Q: The target is a bacterial glutaredoxin domain-containing protein.

Target sequence: MTLDWIYHRNGCVTCARAQDFLTRKKVKAATVVDAKKTRIGPDEAVAMARKFDEIYASKGTKLVHLNLKKENVDDDELKKLIIGPSGNLRAPTLQVGKVLLVGFNEESYSKILK

Starting binder: SALREFIQDLVDAAEYFNRREQRILYALARAARRGVSPRRVRRRFIRLAREEGDRDFLVAIRRFVARYTRIMNQ

A model of the two together, with the target as the first chain:
Amino acid sequence: MTLDWIYHRNGCVTCARAQDFLTRKKVKAATVVDAKKTRIGPDEAVAMARKFDEIYASKGTKLVHLNLKKENVDDDELKKLIIGPSGNLRAPTLQVGKVLLVGFNEESYSKILK
Amino acid sequence: SALREFIQDLVDAAEYFNRREQRILYALARAARRGVSPRRVRRRFIRLAREEGDRDFLVAIRRFVARYTRIMNQ
Repeated sequence: MTLDWIYHRNGCVTCARAQDFLTRKKVKAATVVDAKKTRIGPDEAVAMARKFDEIYASKGTKLVHLNLKKENVDDDELKKLIIGPSGNLRAPTLQVGKVLLVGFNEESYSKILK
Repeated sequence: SALREFIQDLVDAAEYFNRREQRILYALARAARRGVSPRRVRRRFIRLAREEGDRDFLVAIRRFVARYTRIMNQ
């Protein structure tokens, strides 16, 4: 399987977990963006997210699933889910068709990256 | 409370950084639980972030320290 795009930060523990999953499942990425060289700010991150039908955003043990075609989610609510502690798009972030995966969660990765 | 949320957000942020940076975040959470003054927190944790973290970690620590200062000065 080949996913469309990864936003990856070397030295991030969660990015390492995501990469381990991708390696174990033999998932390749068409595009890899280095988050240390290309920083995606809040407005650009929201614009990106709006192009997708669904978002899975994990934070610690919590997983939030949004269907943007059915739910009216304002920009501030989106930013709380997708913006990290440095003020840019969280890494890892994966684009898989019309689904955006933000952070790492074994369940959502297993579901979307079968 | 604002302080409890702050501490939880620090713990949650650890997953975005390496193990050395994680230890600094946990130390900041411990200092916050003890009510260490904002001035002492700023001095210690900005220095640690400059010495031991990268650009993104320093930005994160600055944002956390600013937030802690607002919480403790309220």

A: Every structure and effect on binding described here comes from computation rather than experiment.

Q: The binder's Tyr16 lies against the target's Pro85 and Arg90, hydrogen-bonding to Arg90 and, through backbone, to Arg9. Characterise the effect of Y16E on binding.

A: Favourable: predicted binding improves. Glu16 keeps the Arg9 and Pro85 contacts and forms a salt bridge with Arg90, so complementary charge probably explains the gain. This mutant becomes the baseline.

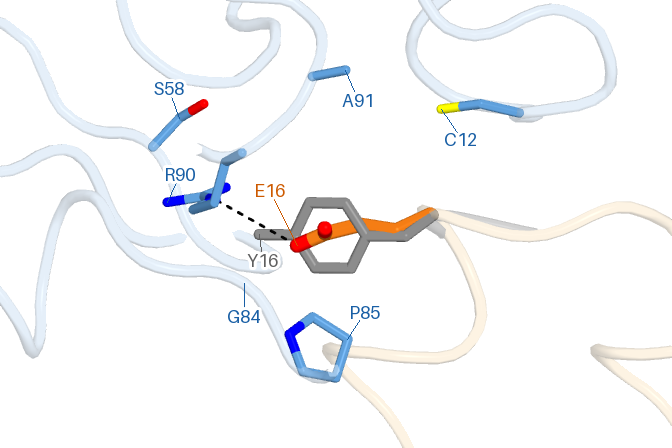
Y16E near Pro85 and Arg90, with the old side chain gray, the new one orange and target residues blue. Throughout, dashed lines are the polar contacts of just the one model drawn; only those that persist from model to model count as bonds in the text.

Q: The binder's Glu15 hydrogen-bonds to the target's Val13 and Thr14 and pairs with its Arg17. Asp54 pairs with target Arg9 and Lys36, Arg55 rests on Arg39, and Ala60 on Pro85. Briefly: E15Y+D54E+R55Y+A60W and binding?

A: The swaps greatly impair it in the prediction, leaving no reliable bound arrangement. Three new aromatic side chains may crowd the interface, but no single swap can be blamed.

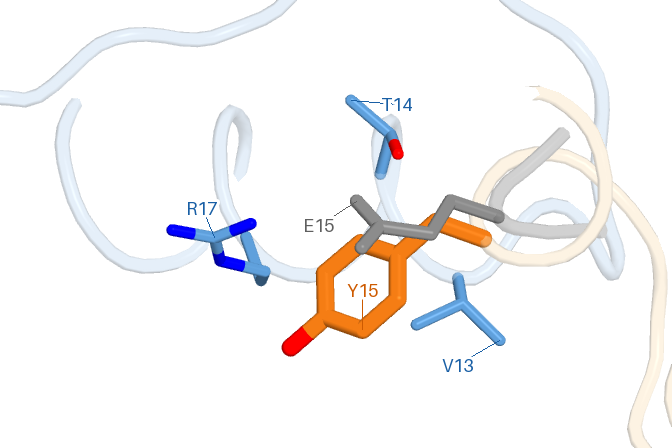
E15Y overlaid on the baseline pose, near target Val13, Thr14 and Arg17.

Q: Can you tell me whether E15I alone, at that same glutamate, damages the interface?

A: Yes, predicted binding suffers. Ile15 keeps the hydrogen bonds to target Thr14 but loses the Val13 bond and the Arg17 salt bridge. A hydrocarbon side chain probably suits this charged spot poorly.

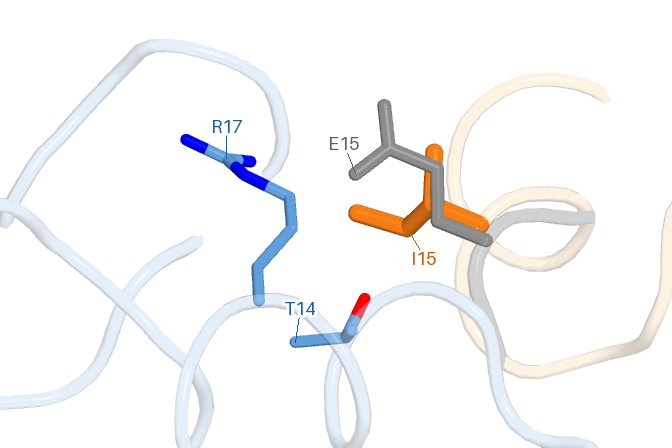
E15I beside target Thr14 and Arg17.

Q: The binder's Asp12 grazes target Gly60, Val59 sits on Ser86 and Ala60 on Pro85, while Glu21 has no lasting partner. Is D12Q+E21L+V59T+A60M harmful or helpful?

A: Very harmful, the model suggests, and the binder's placement becomes uncertain. Methionine may be too large beside target Pro85, though the other swaps could matter equally.

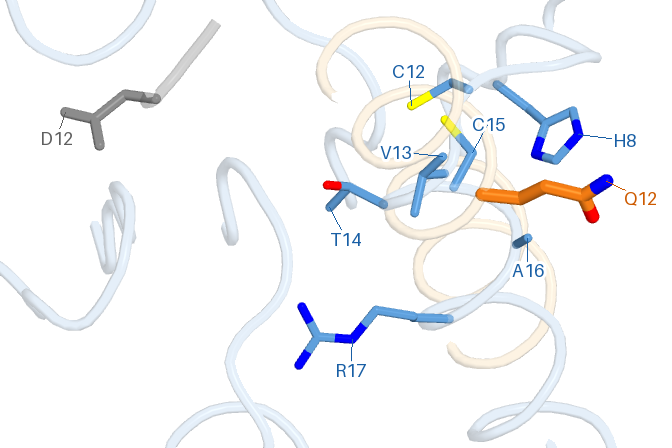
D12Q overlaid on the baseline pose, near target Cys12, Val13 and Thr14.

Q: The binder's loop residue Asn18 touches target Gly11 and shares a backbone hydrogen bond with it. Would N18S be worth keeping?

A: Not especially; predicted binding barely changes, so the baseline stays. Ser18 loses the packing but keeps the bond, which needs no particular side chain.

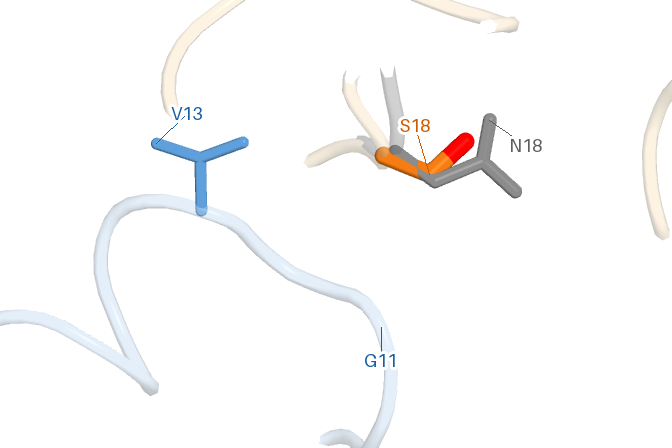
N18S beside target Gly11 and Val13.

Q: The binder's Ala13 and Ala60 both touch target Pro85, Asp56 pairs with Arg9 and Arg39, and Gln8 has no regular contact. Characterise the effect of Q8L+A13Q+D56E+A60V.

A: Strongly unfavourable: predicted binding suffers, and no dependable complex emerges. Enlarging both alanines may leave the target's proline too little room, and a longer acid may misplace the charge.

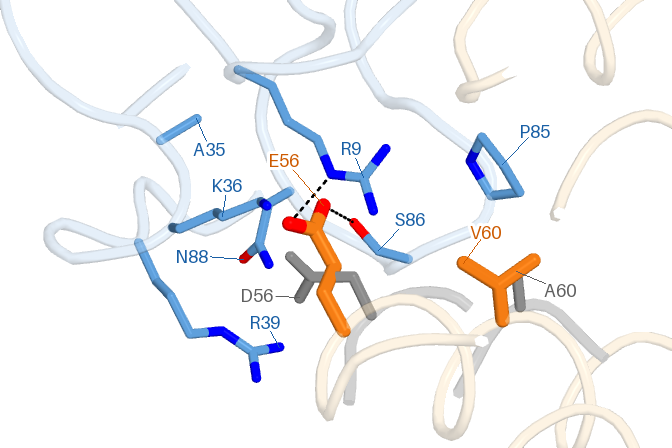
D56E and A60V near target Arg9, Arg39, Pro85 and Ser86.

Q: Briefly: N18Y+D56T, at the binder's contacts with target Gly11 and with Arg9 and Arg39?

A: Predicted binding falls sharply, with no trustworthy pose. Threonine cannot replace aspartate's salt bridges, but a bulky tyrosine beside Gly11 could also be responsible.

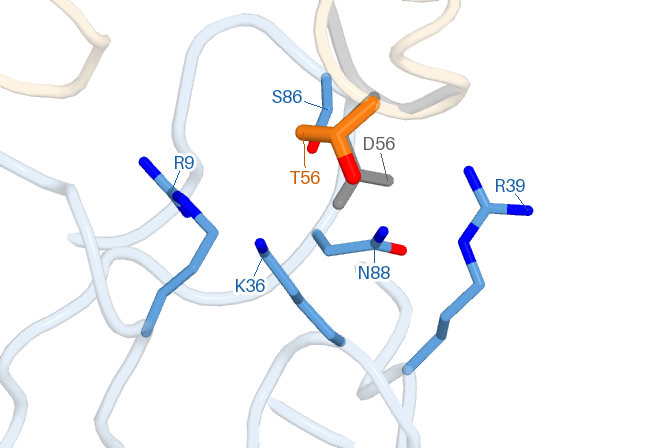
D56T near target Arg9, Lys36 and Arg39.

Q: The binder's Phe17 rests on target Arg9 and Pro85, with a backbone bond to Val13. Glu15, Glu16 and Asp56 all pair with target arginines. Does E15D+E16S+F17Y+D56F damage the interface?

A: Yes, binding is expected to suffer badly, and the model cannot place the binder with confidence. Removing two acids from an arginine-rich surface is a plausible cause, though not an isolated one.

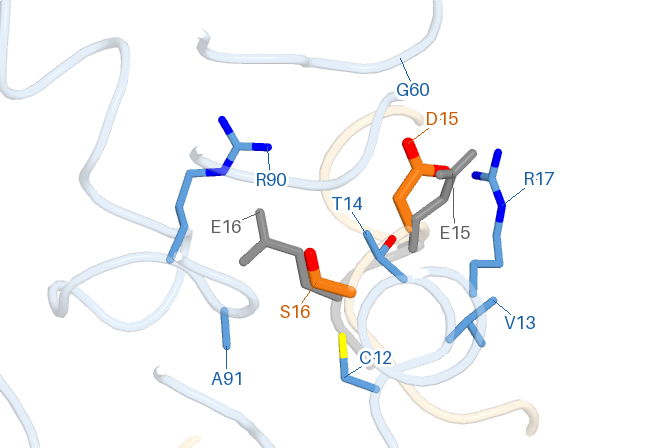
E15D and E16S overlaid on the baseline pose, near target Thr14, Arg17 and Arg90.

Q: Is N18S+E21Q harmful or helpful? The binder's Asn18 meets target Gly11, and Glu21 has no steady partner.

A: Helpful, according to the prediction, and both swaps enter the baseline. Ser18 keeps its backbone bond, and the binder's Glu15 gains a hydrogen bond to target Gly60's backbone. Since N18S alone was neutral, E21Q or the pairing seems responsible, yet Gln21 makes no lasting contact to explain it.

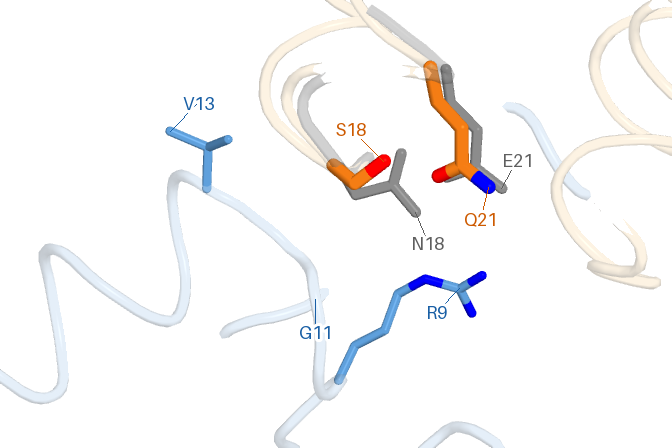
N18S and E21Q with target Arg9, Gly11 and Val13.

Q: The binder's Arg19 only brushes target Val13. Would R19Q be worth keeping?

A: Not especially; computed binding hardly moves, and the baseline stands. Gln19 touches Val13 just as lightly, suggesting the charge contributes little.

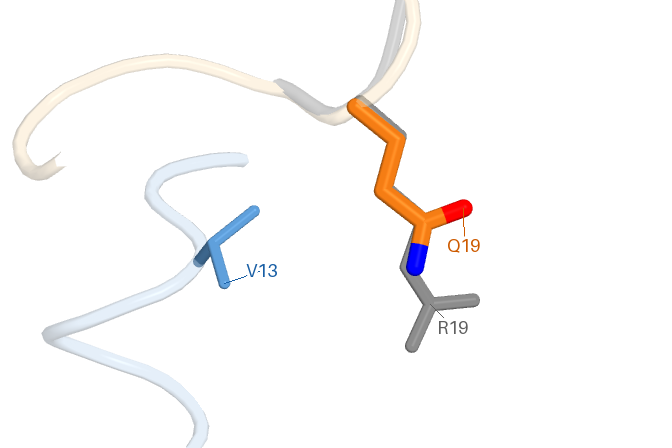
R19Q beside target Val13.

Q: The binder's Glu15 bonds to target Thr14 and Gly60, Arg55 lies against the like-charged Arg39, Ala60 touches Pro85, and Arg63 bonds to Pro85's backbone. Characterise the effect of E15T+R55W+A60V+R63M.

A: Unfavourable: predicted binding drops steeply. Thr15 keeps only the Thr14 bonds, Trp55 finds no stable partner, and Met63 cannot supply arginine's hydrogen bond. Val60 reaches target Pro85 and Ser86, but the binder's Phe17, Val59 and Phe64 lose their packing there, perhaps because valine props the surfaces apart.

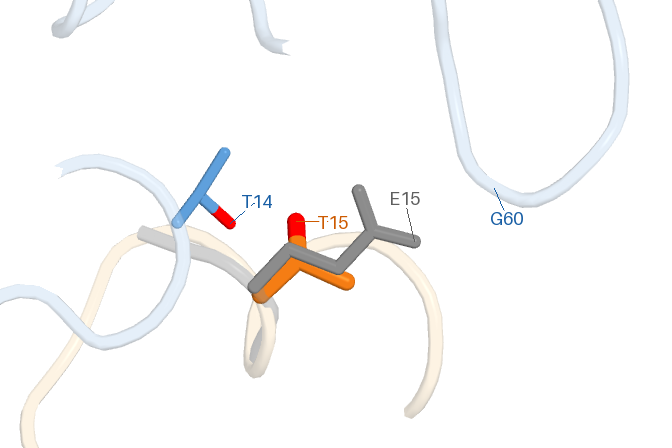
E15T beside target Thr14 and Gly60.

Q: The binder's Glu16 pairs with target Arg90, and Phe17 lies on Arg9 and Pro85. Briefly: E16K+F17L and binding?

A: The pair severely impairs predicted binding, leaving no credible docking. Lysine would put positive charge beside Arg90, and leucine lacks the flat ring; either could be costly.

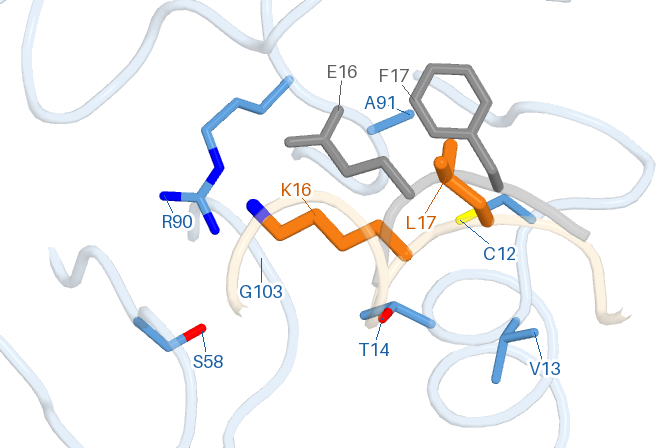
E16K and F17L overlaid on the baseline pose, near target Val13, Arg90 and Ala91.

Q: Can you tell me whether F17Y alone, at that ring against target Arg9 and Pro85, damages the interface?

A: Yes, modelled binding suffers greatly. Tyr17 keeps its backbone bond to target Val13 but loses both packing contacts. The binder's Ala13 leaves Pro85 and Glu16 stops packing on Arg90, while Glu15 trades target Gly60 for Val13 and Arg17. The site seems unable to accommodate an extra hydroxyl.

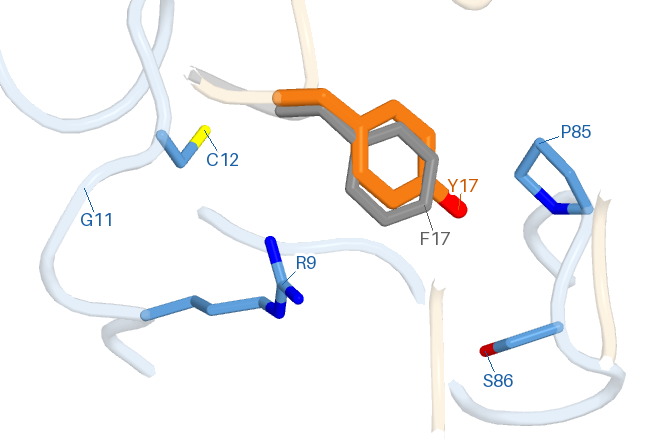
F17Y among target Arg9, Gly11, Cys12, Pro85 and Ser86.

Q: The binder's Glu16 pairs with target Arg90, and Asp56 with Arg9 and Arg39. Val59 and Ala60 touch Ser86 and Pro85, respectively. Is E16K+D56T+V59L+A60I harmful or helpful?

A: Very harmful, by prediction, with no convincing bound position. The mutant removes two arginine partners and adds bulk against the target's Pro85 loop, so several causes are possible.

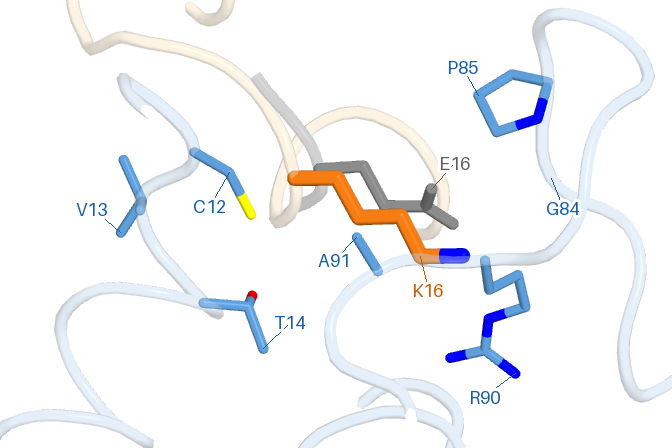
E16K overlaid on the baseline pose, near target Pro85, Arg90 and Ala91.

Q: The binder's Arg19 skims target Val13 and Phe64 touches Pro85, while Tyr26 and Leu28 have no persistent target contact. Would R19P+Y26F+L28F+F64L be worth keeping?

A: Yes, predicted binding improves, and all four join the baseline. Pro19 settles against target Val13, Leu64 leaves Pro85, and neither new phenylalanine engages the target. The binder's Glu15 takes over the Arg90 salt bridge from Glu16, which now bonds to target Ala91's backbone, and Ala60 also reaches Ser86. Proline may offer a nonpolar contact and steady the start of its helix, but the credit cannot be divided.

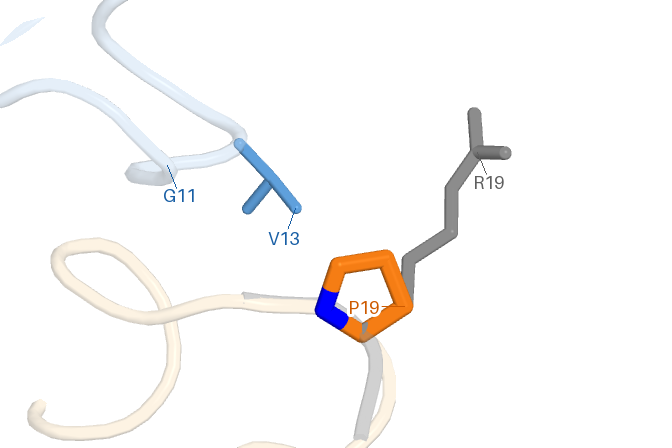
R19P beside target Gly11 and Val13.

Q: The binder's Asp9, in the first helix, has no steady target partner. Characterise the effect of D9T.

A: Neutral: predicted binding is essentially unaltered, and the swap is not kept. Thr9 also stays clear of the target, which probably explains why.

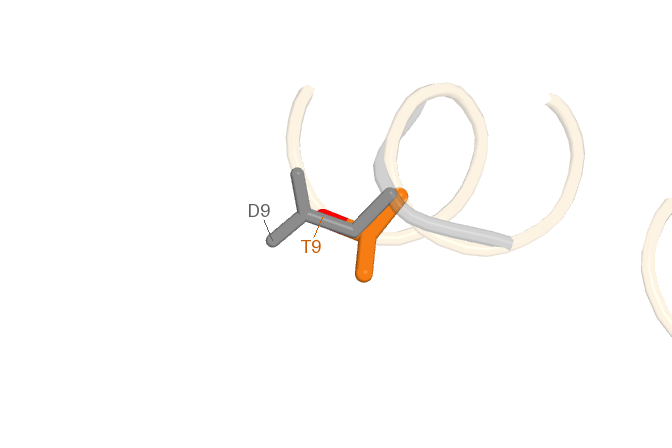
D9T, with no target residue close enough to draw.

Q: The binder's Glu16 touches target Arg9, Arg90 and Ala91, and Phe17 meets Arg9, Val13 and Pro85. Asp54 and Asp56 pair with Arg9, and Asp56 also with Arg39. Briefly: E16G+F17W+D54E+D56Q and binding?

A: Expected binding is much poorer, and the pose is unresolved. Two acids disappear, and tryptophan may overfill a site where even tyrosine fared badly, though their shares are unknown.

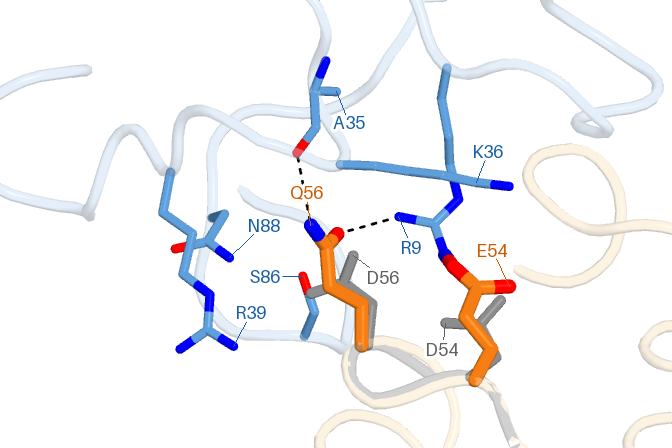
D56Q and D54E near target Arg9, Lys36 and Arg39.

Q: The binder's Ile61, in the fourth helix, makes no sustained target contact. Does I61M damage the interface?

A: No, binding is predicted to hold about level, and the baseline stays. Met61 does not engage the target either, so this hydrophobic exchange seems inconsequential.

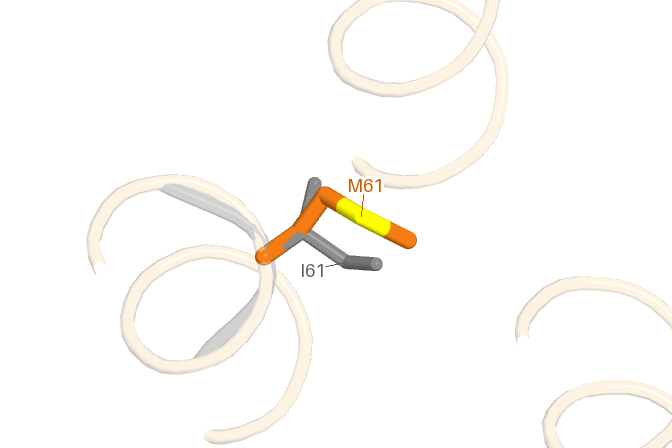
I61M, with no target residue close enough to draw.

Q: Which design comes out best overall?

A: The one carrying Y16E+N18S+R19P+E21Q+Y26F+L28F+F64L. It is predicted to bind far better than the start, with a confidently modelled interface.

Final binder: SALREFIQDLVDAAEEFSPRQQRILFAFARAARRGVSPRRVRRRFIRLAREEGDRDFLVAIRRLVARYTRIMNQ

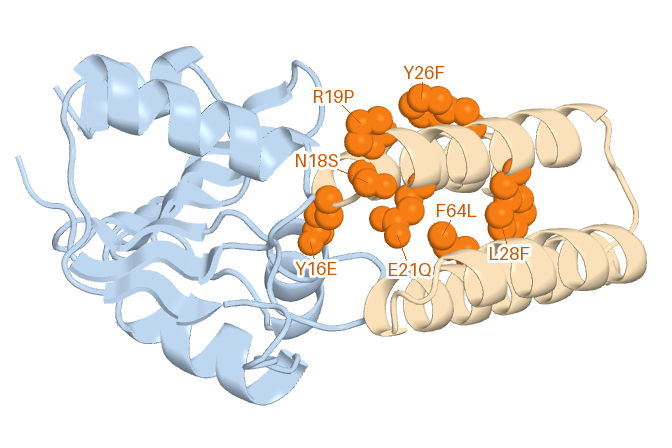
The final complex, with the target pale blue, the binder pale orange and side chains that differ from the start as orange spheres.

Q: What does this target want from a binder?

A: The predictions favour acids facing its arginines: binder Glu15 and Glu16 near Arg90, Asp54 at Arg9, and Asp56 between Arg9 and Arg39. Binder residues 15, 17 and 18 also make backbone hydrogen bonds with target Thr14, Val13 and Gly11. Position 17 favours phenylalanine against Arg9 and Pro85, serine suffices at 18, and proline fits at 19 beside Val13.

Around the target's Pro85 and Ser86, the best design keeps small Ala13 and Ala60, with Val59 and a hydrogen-bonding Arg63.

The clearest swaps to avoid, each tested alone, are isoleucine at 15 and tyrosine at 17. Lysine at 16, replacing Asp56 and enlarging Ala60 always accompany large predicted losses, but only alongside other swaps, so those warnings are less certain.